Picture the face of a small, mostly helical protein. In the middle sits a greasy patch, built from residues such as leucine, phenylalanine and alanine. Around it runs a polar rim with serine and threonine, backbone exposed at the loops, and charges of both signs. This is the surface our binder has to cover, and it asks for two kinds of chemistry at once.

The target is a DUF739 domain-containing protein from Eubacteriales. The binder is a nanobody, a single antibody domain that reaches out with three loops, CDR1, CDR2 and CDR3. Nobody has measured binding here: every structure and every effect I describe comes out of a structure prediction model. For the starting design, that model cannot settle on a convincing placement. Each step swaps one or two residues in the template, meaning the best design so far. Numbers run straight along each chain.

Target sequence: MNKQLLQSYIVKYDGNQKNLAEALGISLSRLNAKMNCYGGAEFTQSEMAFIKARYGLGDEEFNQIFFANLVS
Starting nanobody: QVQLQESGGGLVQAGGSLRLSCVASGRSISDDIMVWFRQAPGKERKFVAAIARTITLYAESVKGRFTISRDNAKNTVHLQMNSLKPEDTAVYYCHSSPRDTDDEYWGKGTQVTVSS

Co-folded model of the target and the binder:
Amino acid sequence: MNKQLLQSYIVKYDGNQKNLAEALGISLSRLNAKMNCYGGAEFTQSEMAFIKARYGLGDEEFNQIFFANLVS
Amino acid sequence: QVQLQESGGGLVQAGGSLRLSCVASGRSISDDIMVWFRQAPGKERKFVAAIARTITLYAESVKGRFTISRDNAKNTVHLQMNSLKPEDTAVYYCHSSPRDTDDEYWGKGTQVTVSS
């Protein structure tokens, strides 16, 4: 996952991580853990789909954020 | 053991309506992110609609025609599908993301077929 790219969309559309966490219905600390991969935390398919829809991401942008490690 | 069960699919003519239900057992889904995905034969699984708390989001192709809702008393999520088109033909899957874990739960899917 490309944390820096996701953070840029968060700032643009939600202003901060807290607002995205509220939209997802998870705690800010849990969102932060997923963004930093703490303890193996990962975004689920529903969370990724929600973010894609919320920020209006195209397939290319979505893959650059969430699947950059799988595209080399 | 957590289970999601979709129902309400079937064969319908274009312009018709269907209402899908996804009933959860084994845990409450009231705080989950609930998403409907769909998958047409030979295609990738695609997002249809999501509900998180009171926030709803829709794929552009279904906006204005589909409505997602949650009935927490019945532990159920619905997808009201109006003005159906042949391109809506797919297997529809319910997916649950718990608030407090990274677990994911999938339903078995329900077939929706829209004839022209």

### Step 1: Ile33→Met

We begin in CDR1 with a single swap, Ile33→Met. Both side chains are greasy, but methionine is longer and more flexible. With no reliable placement for the start, we cannot say what Ile33 touches.

The swap is predicted to be strongly advantageous, and it becomes the template. Met33 now packs against Leu24, Ser46, Glu47 and Phe50 of the target. A plausible reason is that the longer side chain reaches the greasy patch better.

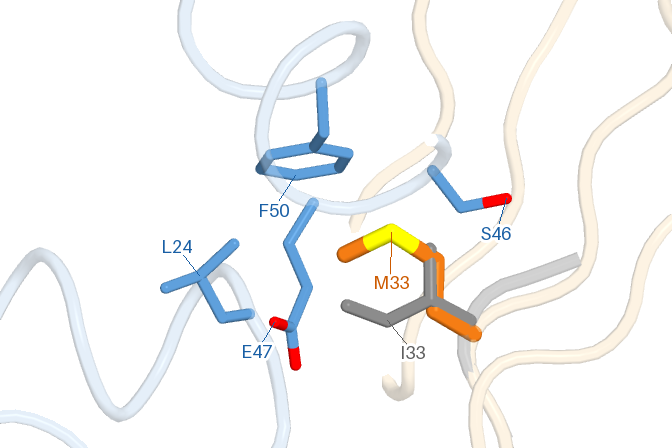
Ile33→Met beside target Leu24, Ser46, Glu47 and Phe50, with the old side chain in gray, the new one in orange and the target in blue. Throughout, dashed lines are the polar contacts of just the one model drawn; a bond that most other predictions lack is treated as absent in the text.

### Step 2: Asp100→Thr and Thr101→Leu

Now to CDR3, with two swaps together: Asp100→Thr and Thr101→Leu. In the template, Asp100 only grazes the target's Arg30, and Thr101 lies lightly against Arg30 and Lys34.

Predicted affinity drops sharply, so the template stays. Thr100 still only grazes Arg30, while Leu101 makes a hydrogen bond to Arg30 through its backbone. Nearby, the binder's Asp102 loses its hydrogen bond to the backbone of Glu42. Removing a negative charge near Arg30 may hurt, but the two swaps cannot be told apart.

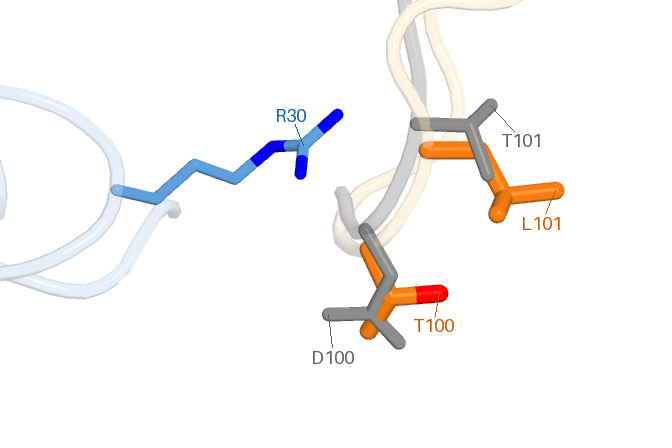
Asp100→Thr and Thr101→Leu near target Arg30.

### Step 3: Ile55→Tyr and Ser97→Thr

This step pairs Ile55→Tyr in CDR2 with Ser97→Thr in CDR3. Ile55 packs on the target's Ala23 and Phe50. Ser97 hydrogen-bonds to Thr44 and rests against it.

The modelled interface deteriorates, and the template is kept. Tyr55 holds on to Phe50 but loses Ala23. Thr97 keeps its hydrogen bond and adds contact with Glu47. The bulkier, more polar tyrosine may suit the greasy spot less well, though the pairing leaves that open.

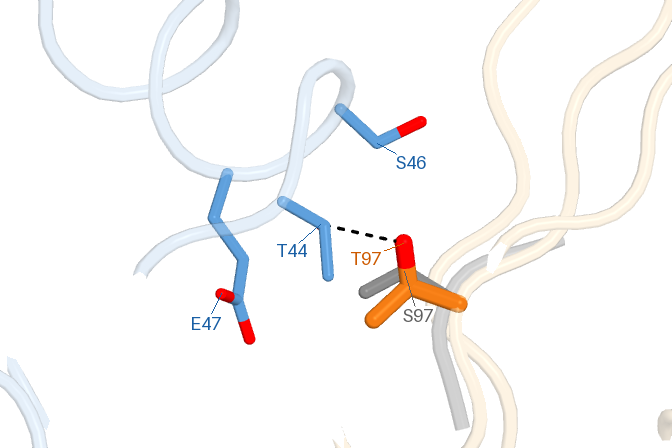
Ser97→Thr beside target Thr44, Ser46 and Glu47.

### Step 4: Val35→Phe and Asp100→Glu

Back in CDR1, Val35→Phe puts a large aromatic ring where a small valine packs on the target's Ser46. Alongside it, Asp100→Glu lengthens an acid that just brushes Arg30 and keeps its charge.

Together they are predicted to be severely damaging, and we return to the template. The model finds no dependable placement, so there are no new contacts to read. Phenylalanine may simply be too big for the space valine fills, but the shared step doesn't prove it.

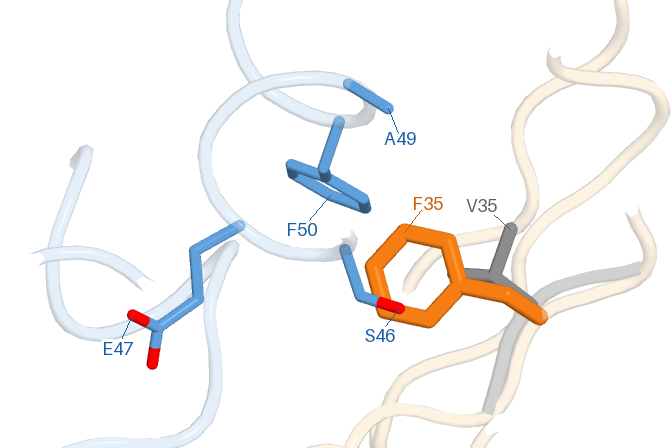
Val35→Phe, laid onto the earlier design's pose, near target Ser46, Glu47, Ala49 and Phe50.

### Step 5: Ser97→His

Here is a swap on its own: Ser97→His. The small serine, as we saw, hydrogen-bonds to the target's Thr44 and packs on it. Histidine is bigger but can also hydrogen-bond. What would you expect?

The swap is predicted to be damaging, and the template does not change. His97 trades the bond to Thr44 for one to Glu47, and packs on both. Arg99 and Asp100 of the binder also pick up contacts around Gly25 and Ser27. Meanwhile Met33 loses Leu24, Val35 loses Ser46 and Ile55 loses Phe50. It looks as if the larger side chain gains polar contacts at the expense of greasy ones.

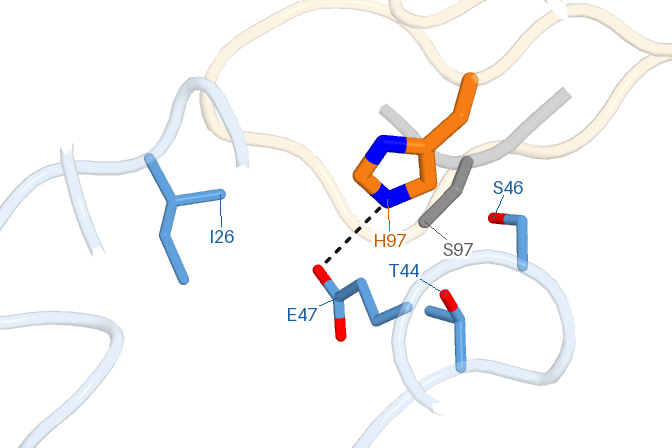
Ser97→His near target Ile26, Thr44, Ser46 and Glu47.

### Step 6: Arg53→His and Thr101→Ile

Two loops change at once: Arg53→His in CDR2 and Thr101→Ile in CDR3. Arg53 packs on the target's Gly25, and Thr101 sits lightly by Arg30 and Lys34.

Predicted affinity falls steeply, and the template stands. The complex is no longer placed with any confidence, so the contacts cannot explain the loss. One possibility is that histidine, being shorter than arginine, covers Gly25 less well.

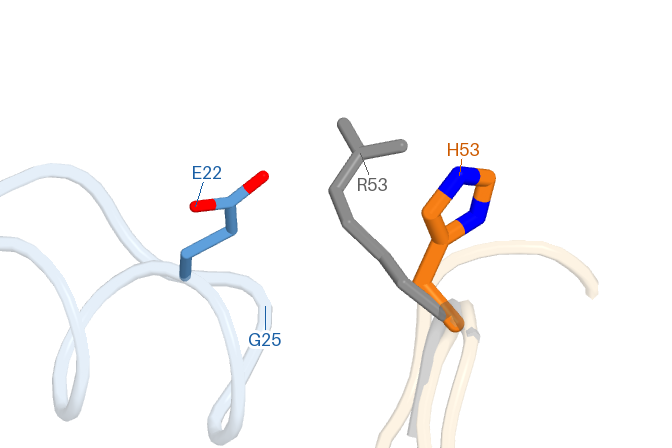
Arg53→His near target Glu22 and Gly25.

### Step 7: His95→Ser and Asp102→Ser

Both swaps in this step put serine into CDR3: His95→Ser and Asp102→Ser. His95 hydrogen-bonds to the target's Ser46 and packs on it. Asp102 forms salt bridges with Arg30 and Lys34, and its side chain hydrogen-bonds to the backbone of Glu42. Giving up salt bridges sounds expensive, so make your guess.

The modelled interface improves, and this pair becomes the template. Ser95 keeps the bond to Ser46. Ser102 bonds to Arg30 and still reaches the backbone of Glu42. The binder's Glu104 now also hydrogen-bonds to Thr44 and to both the side chain and backbone of Ser46. Losing a negative charge close to Glu42 may help offset the lost salt bridges, but neither swap can claim the gain alone.

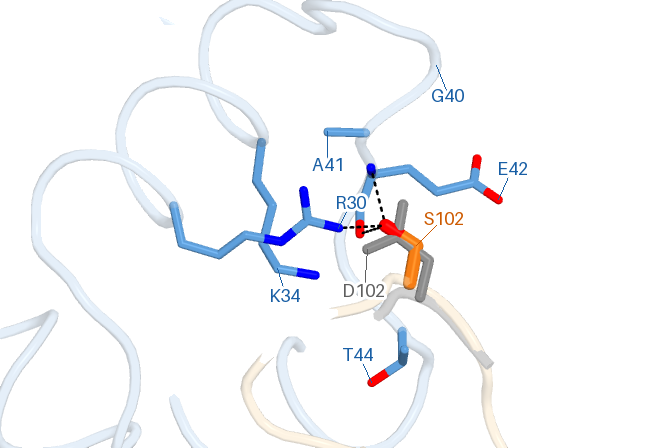
Asp102→Ser near target Arg30, Lys34, Gly40, Ala41, Glu42 and Thr44.

### Step 8: Ser97→Thr and Ser102→Asp

Next, Ser97→Thr returns, joined by Ser102→Asp, which restores the original acid. In the new template, Ser97 hydrogen-bonds to the target's Thr44, while Ser102 bonds to Arg30 and the backbone of Glu42.

Predicted affinity decreases, so neither swap is carried forward. Yet the contacts look richer: Thr97 keeps its bond and packs on Thr44 and Glu47, and Asp102 regains its salt bridges with Arg30 and Lys34, along with packing on Ala41 and Glu42. Placing an acid beside Glu42 may carry a cost that a list of contacts hides.

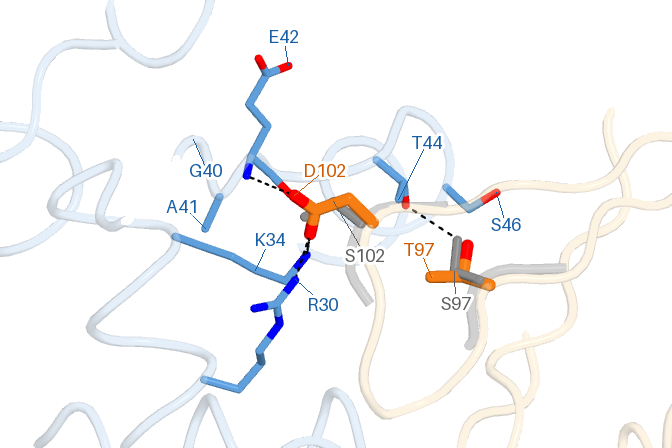
Ser97→Thr and Ser102→Asp near target Arg30, Lys34, Gly40, Ala41, Glu42, Thr44 and Ser46.

### Step 9: Arg53→Pro and Ser97→Asp

CDR2 takes Arg53→Pro, and CDR3 takes Ser97→Asp. Arg53 packs on the target's Gly25; Ser97 holds its hydrogen bond to Thr44.

This combination is predicted to be highly damaging, and the template remains. Pro53 still packs on Gly25. Asp97 keeps the bond to Thr44 and packs on Thr44, Ser46 and Glu47, but that puts it close to a like charge, Glu47. Elsewhere Arg99 gains a bond to the backbone of Gly25, Ala52 loses Phe50, and Ser102 loses both its hydrogen bonds. Repulsion between the two acids is a reasonable suspect, with the proline not ruled out.

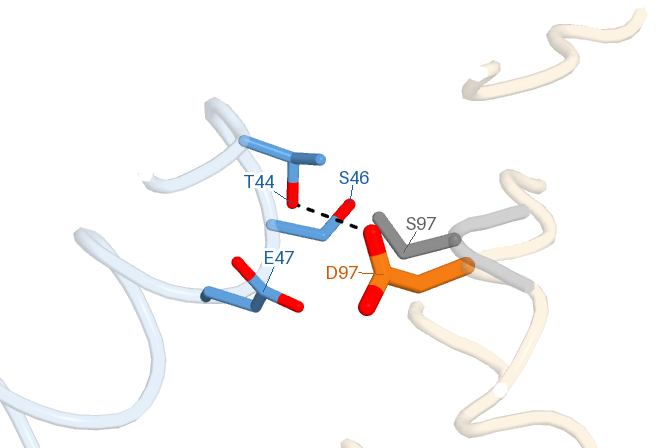
Ser97→Asp beside target Thr44, Ser46 and Glu47.

### Step 10: Thr101→Asp

One swap again: Thr101→Asp. In the current template, Thr101 uses its backbone to hydrogen-bond to the target's Lys34. With Arg30 also near, an acid looks sensible on charge alone.

Even so, predicted affinity decreases greatly, and we keep the template. Asp101 merely skims Arg30, and the backbone bond to Lys34 is gone. Ser102 also loses its bond to the backbone of Glu42, while the binder's Arg45 gains one to the target's Gln45. The lost hydrogen bonds may outweigh any benefit from the charge.

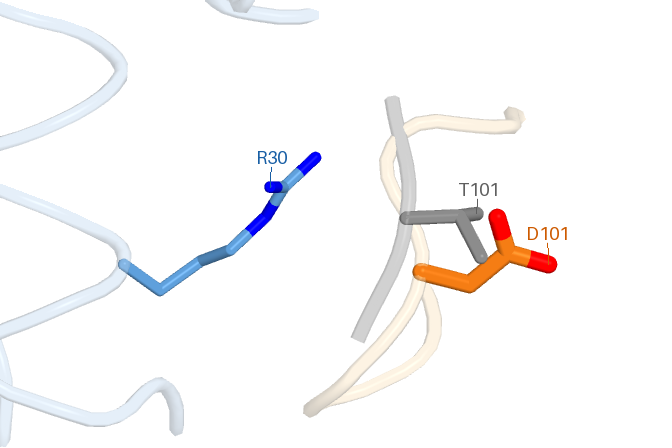
Thr101→Asp near target Arg30.

### Step 11: Leu57→Ala and Ser97→Ile

Leu57→Ala trims a greasy CDR2 side chain that packs on the target's Phe50, Ala53 and Arg54. With it comes Ser97→Ile, replacing the serine bonded to Thr44.

The pair is predicted to be severely damaging, so the template is unchanged. No trustworthy placement emerges. Alanine is probably too small to fill leucine's place, but isoleucine's inability to hydrogen-bond through its side chain could matter just as much.

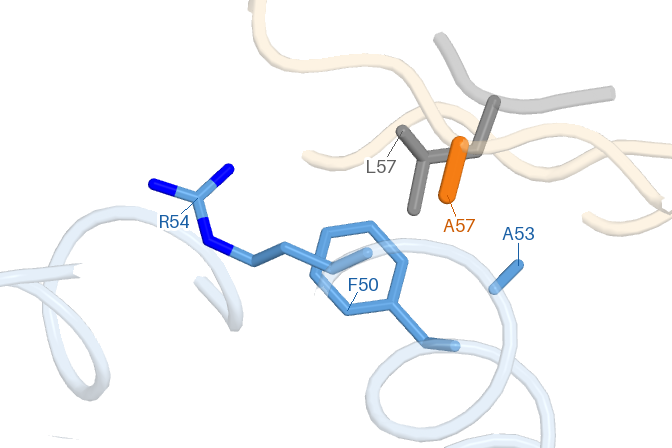
Leu57→Ala near target Phe50, Ala53 and Arg54.

### Step 12: Met33→Val and Ala50→Leu

Two greasy-for-greasy swaps come next. Met33→Val shortens the residue that packs on the target's Leu24, Ser46, Glu47 and Phe50. Ala50→Leu, in CDR2, enlarges one that packs on Phe50.

The modelled interface deteriorates badly, and the template holds. Again the model commits to no placement. Since both swaps keep the greasy character, size is the likelier issue, whether too little at 33, too much at 50, or both.

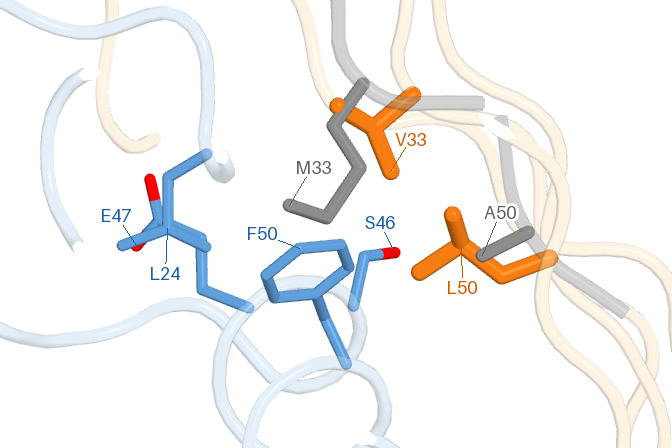
Met33→Val and Ala50→Leu near target Leu24, Ser46, Glu47 and Phe50.

### Step 13: Ile55→Val and Glu104→Leu

Ile55→Val is a gentle trim of a residue packing on the target's Ala23 and Phe50. Glu104→Leu is more drastic. Glu104 hydrogen-bonds to the side chains of Thr44 and Ser46 and to the backbone of Gln45 and Ser46, and packs on Thr44 and Gln45.

Predicted affinity collapses, and the template survives. There is no firm placement to inspect. Leucine's side chain cannot make any of those hydrogen bonds, which probably matters, though valine shares the step.

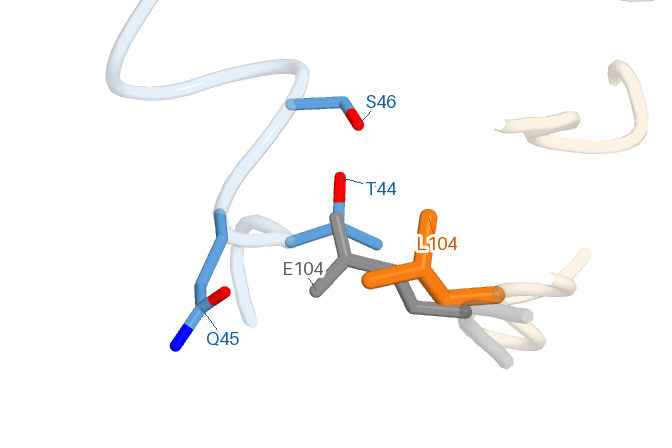
Glu104→Leu near target Thr44, Gln45 and Ser46.

### Step 14: Asp31→Ser

A lone swap in CDR1, Asp31→Ser, removes a charge at a residue that scarcely meets the target's Gly25.

It is predicted to be tolerated, with essentially no change, and the template stays as it is. Ser31 has no lasting contact with the target. That fits a position at the margin, where there is little to lose.

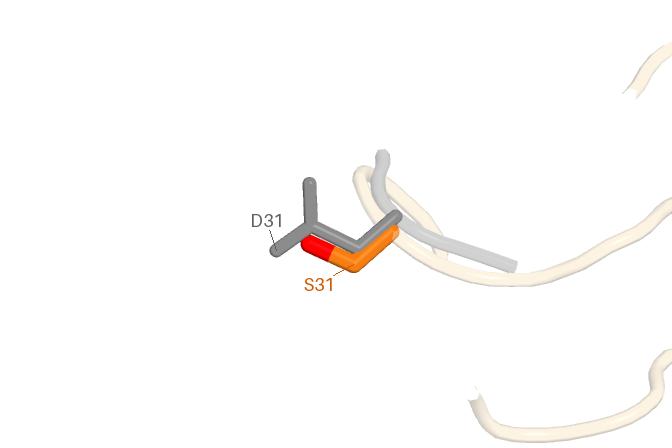
Asp31→Ser, with no target residue close enough to be drawn.

### Step 15: Arg53→Leu and Ser102→Arg

Arg53→Leu removes a positive charge from CDR2, where Arg53 packs on the target's Gly25. Ser102→Arg adds one to CDR3, where Ser102 bonds to Arg30 and the backbone of Glu42.

The two are predicted to be very damaging together, and the template is retained. The placement is lost, so no contacts explain why. Bringing an arginine up to Arg30 and Lys34 invites repulsion, which may be part of the answer.

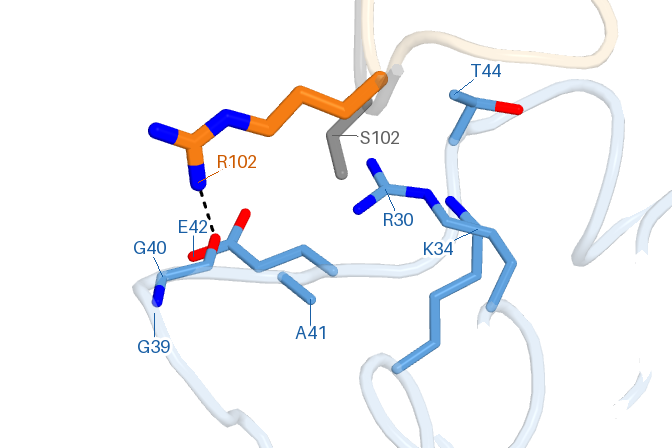
Ser102→Arg near target Arg30, Lys34, Gly39, Gly40, Ala41, Glu42 and Thr44.

### Step 16: Ala52→Thr and Asp103→Ala

Ala52→Thr adds a little bulk and a hydroxyl in CDR2, where Ala52 packs on the target's Leu24 and Phe50. Asp103→Ala strips a charge from a CDR3 residue that only skims Thr44.

The pair is predicted to be advantageous and becomes the template. Thr52 keeps the old packing, adds Ala23, and hydrogen-bonds to that residue's backbone. Its neighbor Thr54 now packs on Glu22 and bonds to its backbone. Ala103 touches Thr44 as lightly as before. Threonine's mix of greasy and polar character may explain the gain, though Asp103→Ala could contribute.

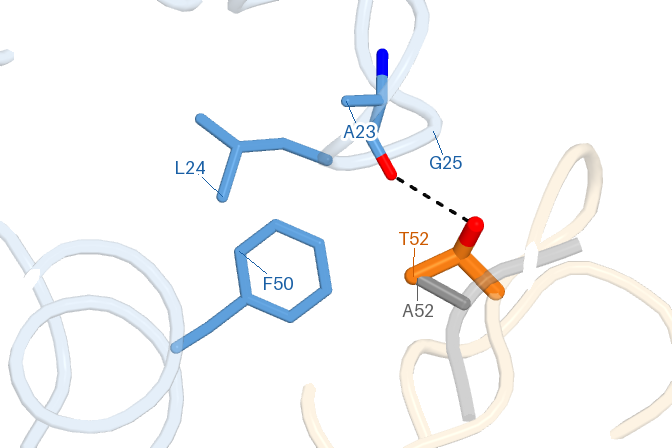
Ala52→Thr near target Ala23, Leu24, Gly25 and Phe50.

### What this target wants

That last template is the best design overall. It carries Ile33→Met, Ala52→Thr, His95→Ser, Asp102→Ser and Asp103→Ala, and the model now places it with confidence, predicting it to be far better than the start.

Final nanobody: QVQLQESGGGLVQAGGSLRLSCVASGRSISDDMMVWFRQAPGKERKFVAAITRTITLYAESVKGRFTISRDNAKNTVHLQMNSLKPEDTAVYYCSSSPRDTSAEYWGKGTQVTVSS

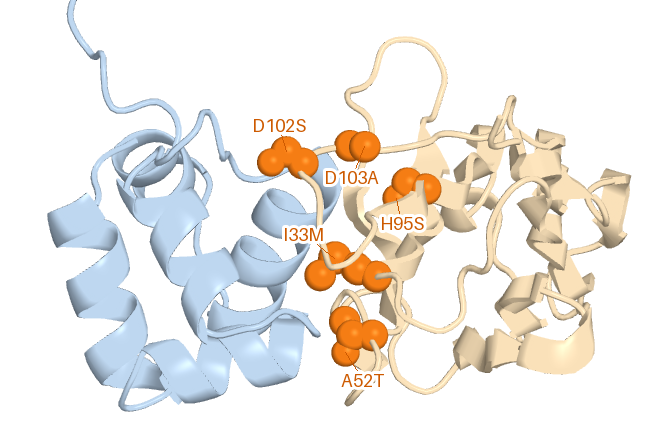
The whole final complex, with the target in pale blue, the binder in pale orange and the side chains changed from the start as orange spheres.

The predictions favor a greasy center. Met33, Ala50, Ile55 and Leu57 gather around the target's Phe50, with Met33 also on Leu24 and Ile55 on Ala23. They seem to want well-fitted side chains: long at 33, small at 50, and medium-sized and greasy at 55 and 57. Only Ile33→Met was tested alone, so the rest is suggestive. Val35 is best left small, with the same caution.

Along the CDR2 edge, Thr52 suits a spot that offers both greasy contact and exposed backbone. Arg53 is worth keeping beside Gly25: histidine, proline and leucine all came with large predicted losses, though always with a partner swap.

CDR3 calls for compact, polar residues. Serine at 97 outdid threonine, histidine, aspartate and isoleucine, but only histidine was tested alone. At 102, serine looks better than aspartate or arginine, with partners again blurring the verdict. Glu104 is worth keeping for its many hydrogen bonds to Thr44, Gln45 and Ser46. Thr101 works through its backbone, and aspartate there was strongly damaging even by itself.

So the predictions advise against bulk at 97, acids close to Glu42 or Glu47, and extra positive charge near Arg30 and Lys34. They also warn against counting contacts alone, since a new salt bridge can arrive with a weaker predicted interface. Freedom lies at the margin, at Asp31, where losing the charge changes almost nothing.